The target is a pentatricopeptide repeat-containing protein from Andropogoneae.

Target sequence: MRDPLAALLRSGGHPHSAHGVAIKLGCIASTFLCNNLLHAHLSRSVPADARRLFDEMSRRNLVSWSVVISGSARHGVLAEAFALFSHMLHGAGQGSWDRPDSFMLGALVAGCSRARHVDAGVQVHACVAKFGVDEDESVAAALVDMYAKCGWVDSSWRAFTLAPQRSVLSWTSMIACLVNQGVQYA

Starting minibinder sequence: EKEYFVLDAEFELGGGDKKKSVKVYAWLDENGEMKLKLYNKKKDEWVIISLTLSKSSKAGKLLEKILEEN

The predicted pose of the binder on its target:
Amino acid sequence: MRDPLAALLRSGGHPHSAHGVAIKLGCIASTFLCNNLLHAHLSRSVPADARRLFDEMSRRNLVSWSVVISGSARHGVLAEAFALFSHMLHGAGQGSWDRPDSFMLGALVAGCSRARHVDAGVQVHACVAKFGVDEDESVAAALVDMYAKCGWVDSSWRAFTLAPQRSVLSWTSMIACLVNQGVQYA
Amino acid sequence: EKEYFVLDAEFELGGGDKKKSVKVYAWLDENGEMKLKLYNKKKDEWVIISLTLSKSSKAGKLLEKILEEN
Repeated sequence: MRDPLAALLRSGGHPHSAHGVAIKLGCIASTFLCNNLLHAHLSRSVPADARRLFDEMSRRNLVSWSVVISGSARHGVLAEAFALFSHMLHGAGQGSWDRPDSFMLGALVAGCSRARHVDAGVQVHACVAKFGVDEDESVAAALVDMYAKCGWVDSSWRAFTLAPQRSVLSWTSMIACLVNQGVQYA
Repeated sequence: EKEYFVLDAEFELGGGDKKKSVKVYAWLDENGEMKLKLYNKKKDEWVIISLTLSKSSKAGKLLEKILEEN
């Protein structure tokens, strides 16, 4: 039988207080407490610790997936975030499809923008449409920015004009994109 | 009744390593075209620039010129 305390102690590479370890052991049995610890690890930019906790959780809900996928996209390797996302969508071991939330989809789009990985960004955009989160302001802004940074001007413009509301990011990204592609004087 | 989005835009000027911050008023007109309004200090006048999907760089060059003059 593998001791979760021993596994946790091996994961960080640094000493952990007995109090912190005891809290984490209590959280392995509680999805709610584990999700808070996942968030804490990612806030401190320790994605490896967050991933290990995630792998050891007895149960995961949508919040668990959203936190680890978003954190991996933000702080880790984009390919790992997509592997987690694919795993979540296939529903293996969970018995049902979880619907992605706007937080994880926005984080994946933003990751594709930073990596200039437009092919992956197009696939996430398709998921945005499939799961009906295309009207979320943050997701719409992330799509505008992703297409703009990747040089896909027509797609960026379409996302900008179809968005129900436009954020500072949407306007700034679209203006920068259009200025670099040439303009018509009024 | 124009709905302006106001931003402090930072542009890199092509002829040097200068960055210029300028207040830009942006909106979509009734035809869905993006308009930028900014002040040209050298000529003491407001200029409206239309941004389109066209690959023509003419208005982009005008924007750069105004930013360099300010």

Every structure and effect described here comes from computation, not measurement.

## Design 1: Met34His

Met34His in the binder makes predicted binding much weaker. Met34, on strand 3, lies against the target's Trp157, Phe160, Trp171, Met174, Ile175 and Leu178, whereas the variant has no reliable placement. A polar, rigid ring probably suits this hydrophobic patch poorly. The starting design remains the running best.

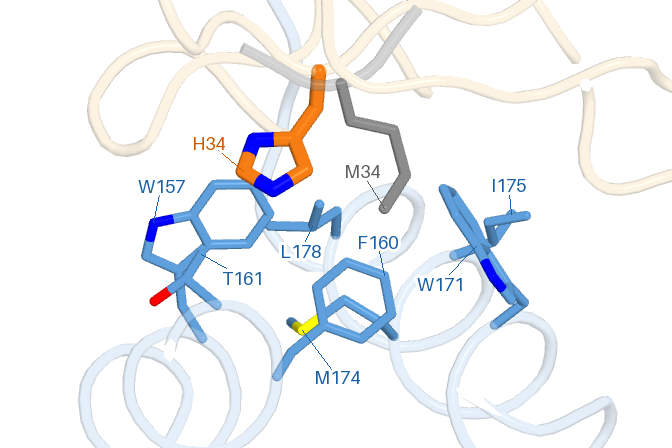
Met34His overlaid on the earlier pose near target Trp157, Phe160 and Trp171, with the old side chain gray, the new one orange and target residues blue. Dashes in these pictures mark polar contacts in a single prediction; only those that persist from model to model count as bonds in the text.

## Design 2: Ala26Leu/Leu36Gly/Ser50Gly

With Ala26Leu/Leu36Gly/Ser50Gly, the modelled interaction gets much weaker. Originally Ala26 touches target Trp171, Leu36 meets Ile175, and Ser50 has no lasting partner. The variant cannot be positioned with confidence. Crowding at 26, lost packing at 36 or strands loosened by glycine could each be responsible. None is kept.

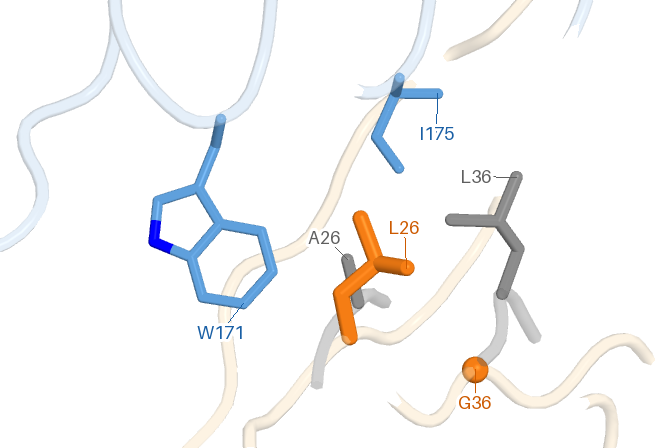
Ala26Leu and Leu36Gly beside target Trp171 and Ile175.

## Design 3: Met34Val/Leu63Phe

Met34Val/Leu63Phe leaves predicted binding about the same. Val34 retains target Trp157, Trp171 and Leu178 but loses Phe160, Met174 and Ile175. In the binder's helix, Phe63 adds Ile175 to leucine's contact with Val179. The binder shifts, bringing its Phe11 onto Thr172 and Glu64 onto Val179. Gains may offset losses, and the pair is dropped.

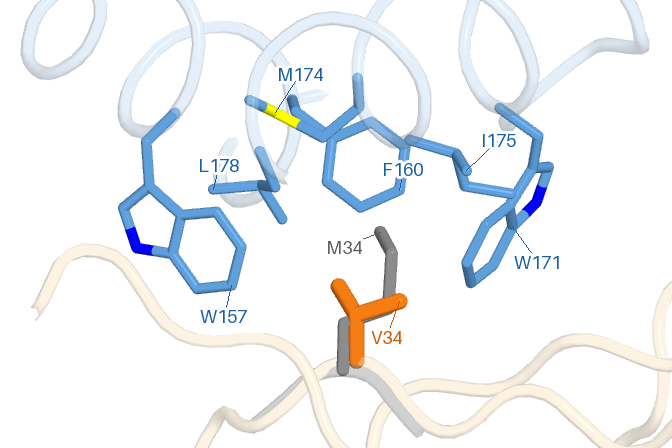
Met34Val among target Trp157, Trp171 and Leu178.

## Design 4: Phe5Ala/Ser50Met/Ala59Val

The modelled interaction is essentially unchanged by Phe5Ala/Ser50Met/Ala59Val. On strand 1, Phe5 covers target Val168 and Trp171. Alanine reaches only Trp171, but a shift lets binder Leu7 take up Val168, perhaps compensating. Positions 50 and 59 form no consistent contact before or after. The running best stands.

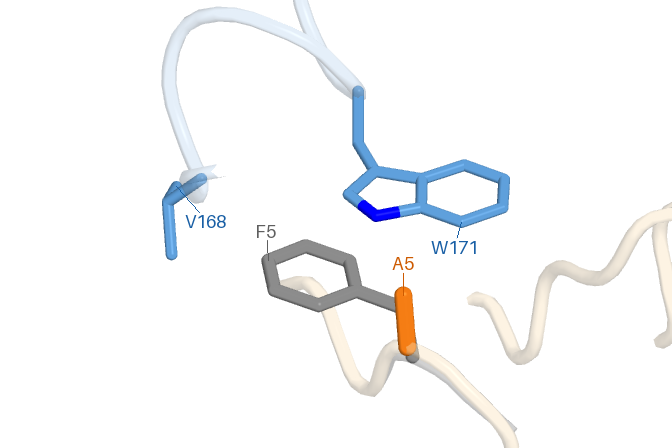
Phe5Ala next to target Val168 and Trp171.

## Design 5: Ile49Val/Leu63Pro

Predicted binding is weaker with Ile49Val/Leu63Pro. Ile49 has no stable target contact, Leu63 rests on target Val179, and the variant's placement is uncertain. Proline could disrupt the binder's helix, though its effect is not isolated. Both are discarded.

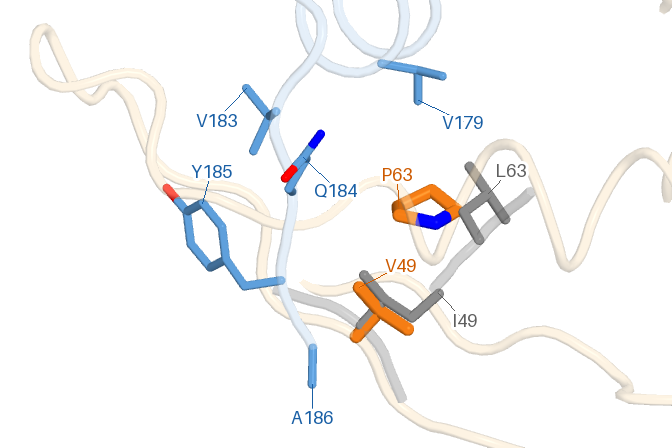
Leu63Pro and Ile49Val with target Val179 and Val183 to Ala186.

## Design 6: Leu28Met

Leu28Met makes little difference to predicted binding. Leucine on strand 2 touches target Phe160, and the longer methionine also reaches Trp157 and Trp171 as the binder shifts. The contacts do not explain why wider coverage brings no gain. The substitution is set aside.

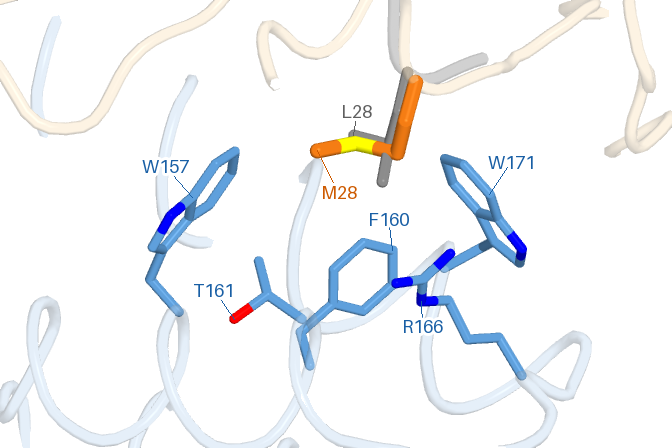
Leu28Met facing target Trp157, Phe160 and Trp171.

## Design 7: Met34Phe/Lys55Leu

Met34Phe/Lys55Leu weakens the modelled interaction. Met34 fills the target's hydrophobic patch, while Lys55, in a loop, only grazes target Gln181. No dependable arrangement emerges for the variant. Phenylalanine is nonpolar but, like histidine, may be too rigid here, although Lys55Leu could also contribute. Neither is retained.

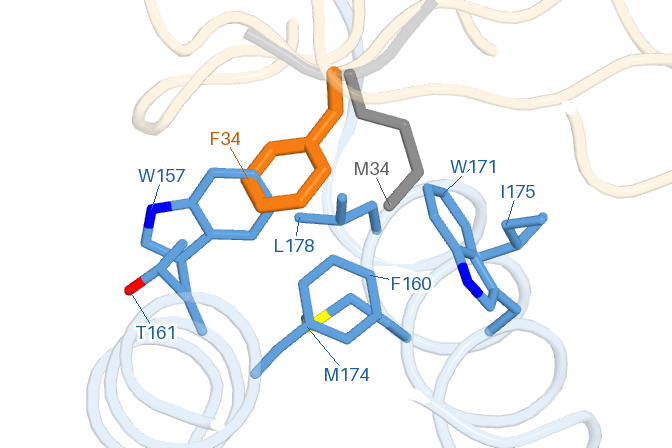
Met34Phe overlaid on the earlier pose near target Trp157, Phe160 and Trp171.

## Design 8: Ile49Phe/Ser50Phe/Lys58Glu

For Ile49Phe/Ser50Phe/Lys58Glu, predicted binding is weaker. None of the original residues, on strand 4 and the helix, consistently touches the target, and the variant's position is unresolved, so contacts offer no explanation. The starting design is still the running best.

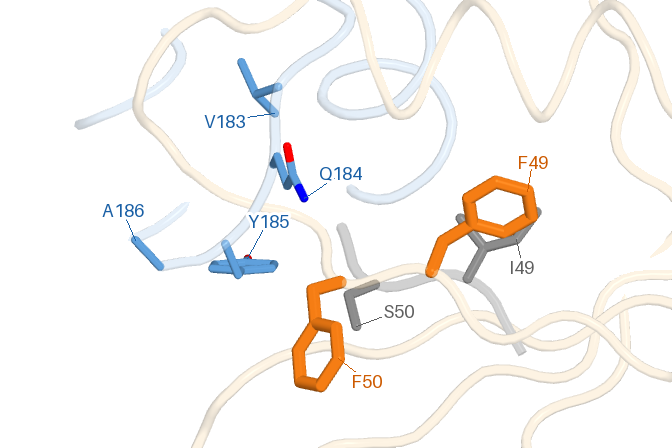
Ser50Phe and Ile49Phe with target Val183 to Ala186.

## Design 9: Leu7Ile

Leu7Ile leaves the modelled interaction much as it was. Leucine on strand 1 brushes target Thr172 and Ile175, while isoleucine settles against Trp171. Exchanging similar nonpolar side chains seems to relocate contact without adding much, and it is not adopted.

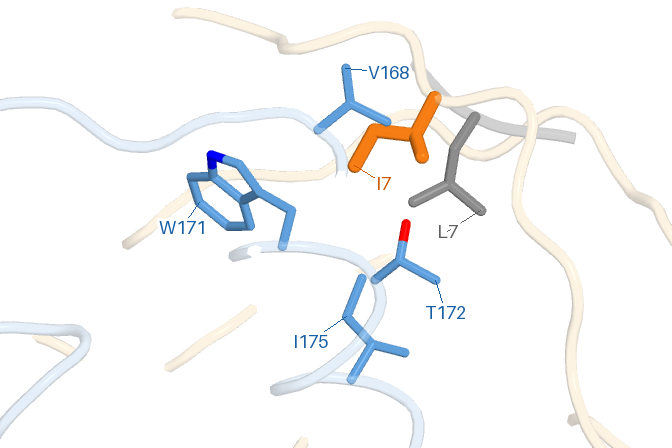
Leu7Ile beside target Trp171, Thr172 and Ile175.

## Design 10: Phe5Ile/Ile49Glu

Predicted binding holds steady with Phe5Ile/Ile49Glu. Ile5 keeps phenylalanine's contacts with target Val168 and Trp171, suggesting that a ring is unnecessary, and position 49 still lacks a partner. As the binder shifts, its Glu3 meets Trp171 and forms a salt bridge with Arg166, while its Leu53 leaves Trp157. Neither substitution carries forward.

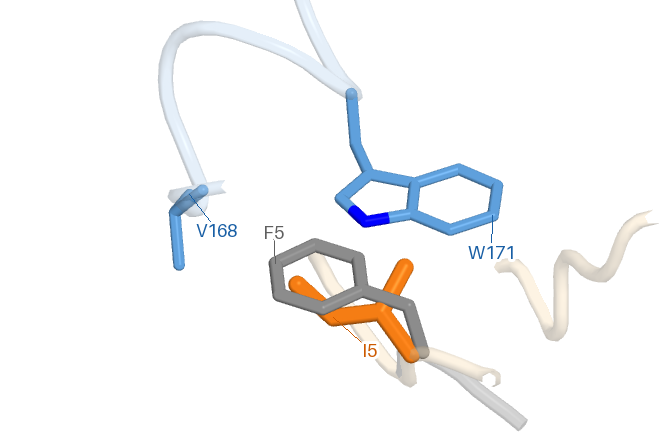
Phe5Ile against target Val168 and Trp171.

## Design 11: Leu53Lys

After Leu53Lys, predicted binding is about the same. Lysine preserves this loop position's packing against target Val153 and Trp157 and adds a salt bridge to Asp154. Binder Lys61 also reaches Ala186. The cost of displacing water from the charges may cancel the bridge's benefit, and Leu53 stays.

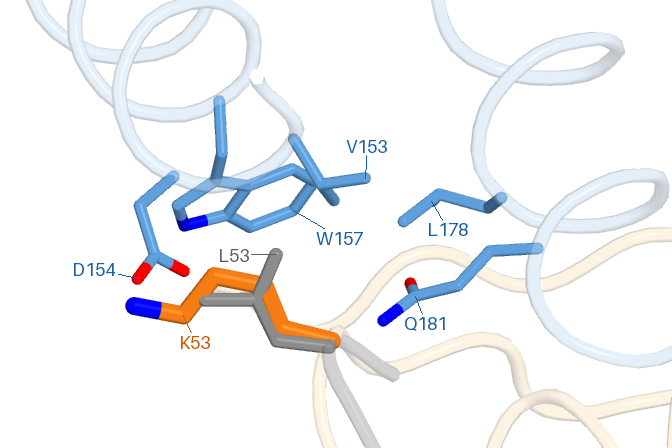
Leu53Lys near target Val153, Asp154 and Trp157.

## Design 12: Ser57Ala

Ser57Ala has no appreciable effect on the modelled interaction. Serine in the helix skims target Gly182, and alanine sits more snugly against it. So small a contact probably adds little, and the running best is unchanged.

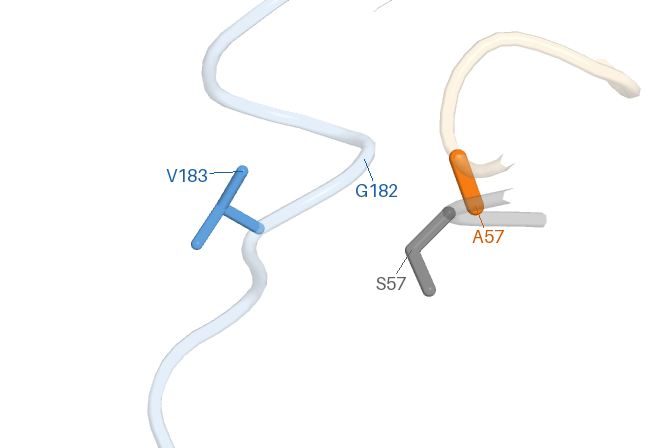
Ser57Ala beside target Gly182 and Val183.

## Design 13: Gly60Arg

With Gly60Arg, predicted binding is stronger. Glycine in the helix hardly reaches target Val179 and Val183, whereas arginine lies against both. Binder Thr52 also gains a backbone hydrogen bond to Gln181. The long side chain probably fills a gap, and replacing glycine may steady the helix. This becomes the running best.

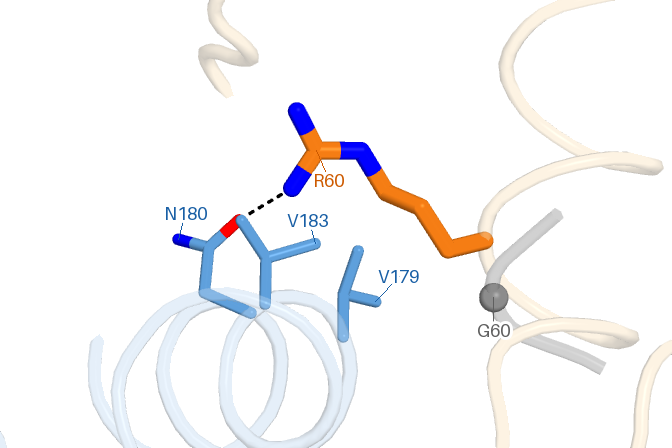
Gly60Arg alongside target Val179, Asn180 and Val183.

## Design 14: Ala26Leu/Leu28Ile

The modelled interaction gets weaker when Ala26Leu/Leu28Ile is added. Leu26 touches target Ile175 as well as alanine's partner, Trp171. In the running best, Leu28 meets Trp157, Phe160 and Trp171, but isoleucine loses Trp157. The binder shifts, its Met34 and Leu51 leave Leu178, and the bond from Thr52 to Gln181 disappears. Bulk at 26 may push the sheet away, consistent with design 2, though neither design isolates it. Only Gly60Arg carries on.

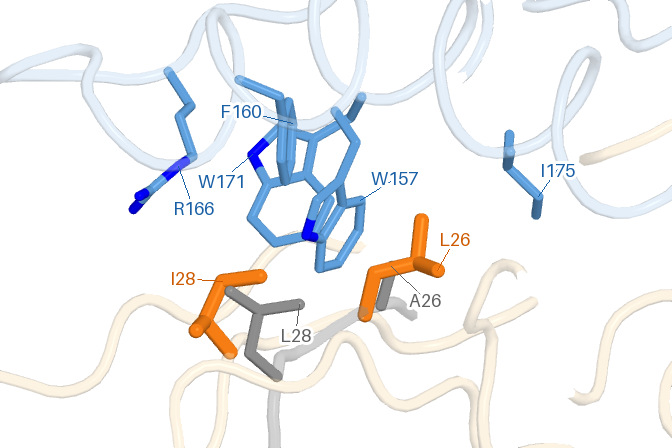
Leu28Ile and Ala26Leu near target Trp157, Phe160, Trp171 and Ile175.

## Design 15: Leu7Val/Leu28Met/Leu53Pro

Leu7Val/Leu28Met/Leu53Pro makes predicted binding stronger. Leu7 has no regular contact in the running best, but Val7 meets target Trp171, Thr172 and Ile175. Met28 keeps leucine's aromatic partners. Pro53 retains Trp157 and a backbone hydrogen bond to Gln181, adding Val153 and Leu178.

Binder Thr52 loses its bond to Gln181, but Ser56 now hydrogen-bonds to Gln181 and the Leu178 backbone, and Arg60 to the Val179 backbone. Proline may stiffen the loop helpfully, though the credit cannot be divided. All three join the running best.

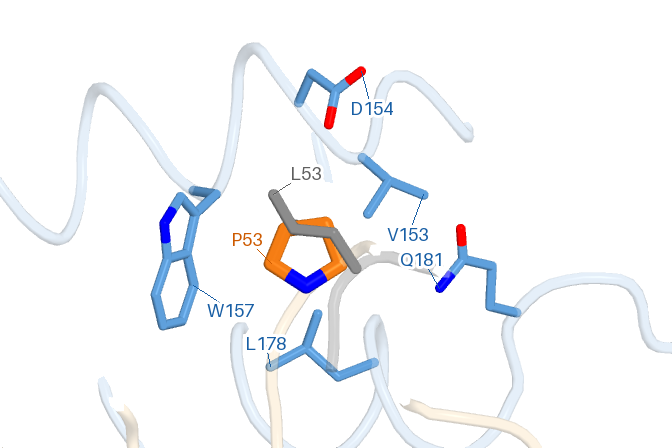
Leu53Pro among target Val153, Trp157, Leu178 and Gln181.

## Design 16: Phe5Gln/Glu68Lys

The modelled interaction gets stronger with Phe5Gln/Glu68Lys. By now Phe5 touches only target Trp171, while glutamine reaches Val168 too. Position 68, in the helix, has no persistent contact either way. Glutamine may suit a partly exposed edge, but the charge reversal could also matter. Both are kept.

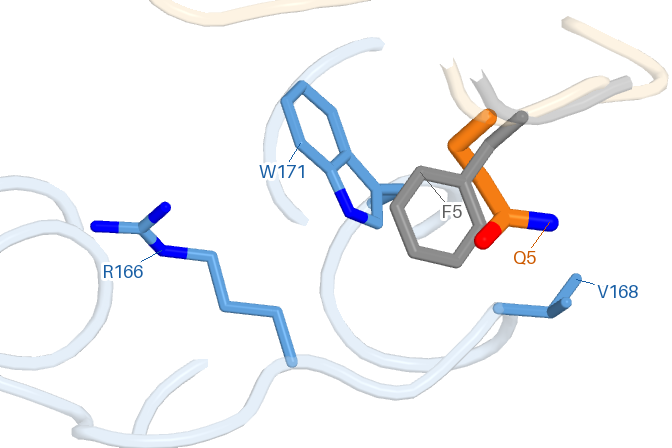
Phe5Gln near target Arg166, Val168 and Trp171.

## What the predictions favor

Design 16 is the best overall, carrying Phe5Gln/Leu7Val/Leu28Met/Leu53Pro/Gly60Arg/Glu68Lys. Its predicted binding is much stronger than the starting design's, and its interface is modelled with confidence.

Final sequence: EKEYQVVDAEFELGGGDKKKSVKVYAWMDENGEMKLKLYNKKKDEWVIISLTPSKSSKARKLLEKILKEN

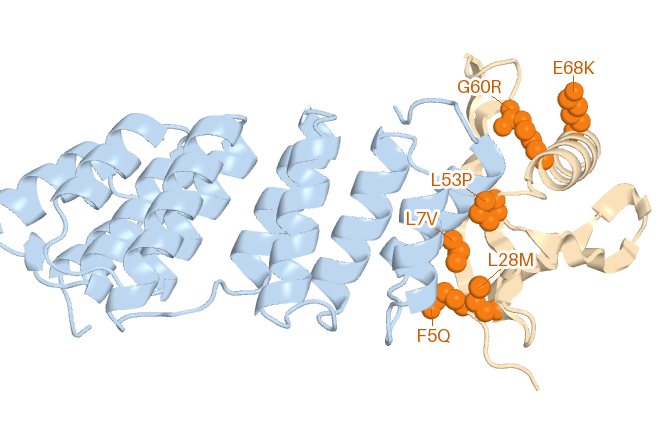
The final complex, with the target pale blue, the binder pale orange and side chains that differ from the start as orange spheres.

The predictions favor nonpolar coverage of target Trp157, Phe160, Trp171, Met174, Ile175, Leu178 and Val179. On the binder, that means flexible Met34 at the center, methionine or leucine at 28, small Ala26, compact Val7, and hydrophobic residues at 11, 36, 51 and 63. Position 5 tolerates varied side chains and ends as glutamine.

At the rim, they favor a long side chain at binder position 60, where arginine gives the only gain traced to a single substitution. In the final model it hydrogen-bonds to target Val179 and Asn180. Binder Pro53 and Ser56 engage Leu178 and Gln181, while Glu10 and Glu12 make backbone hydrogen bonds to Asn180.

The predictions disfavor histidine at binder position 34 most clearly. Phenylalanine there, leucine at 26, glycine at 36 and 50, proline at 63 and paired phenylalanines at 49 and 50 are also suspect, although these appear only in combinations. Added salt bridges to target Asp154 or Arg166 bring no predicted gain.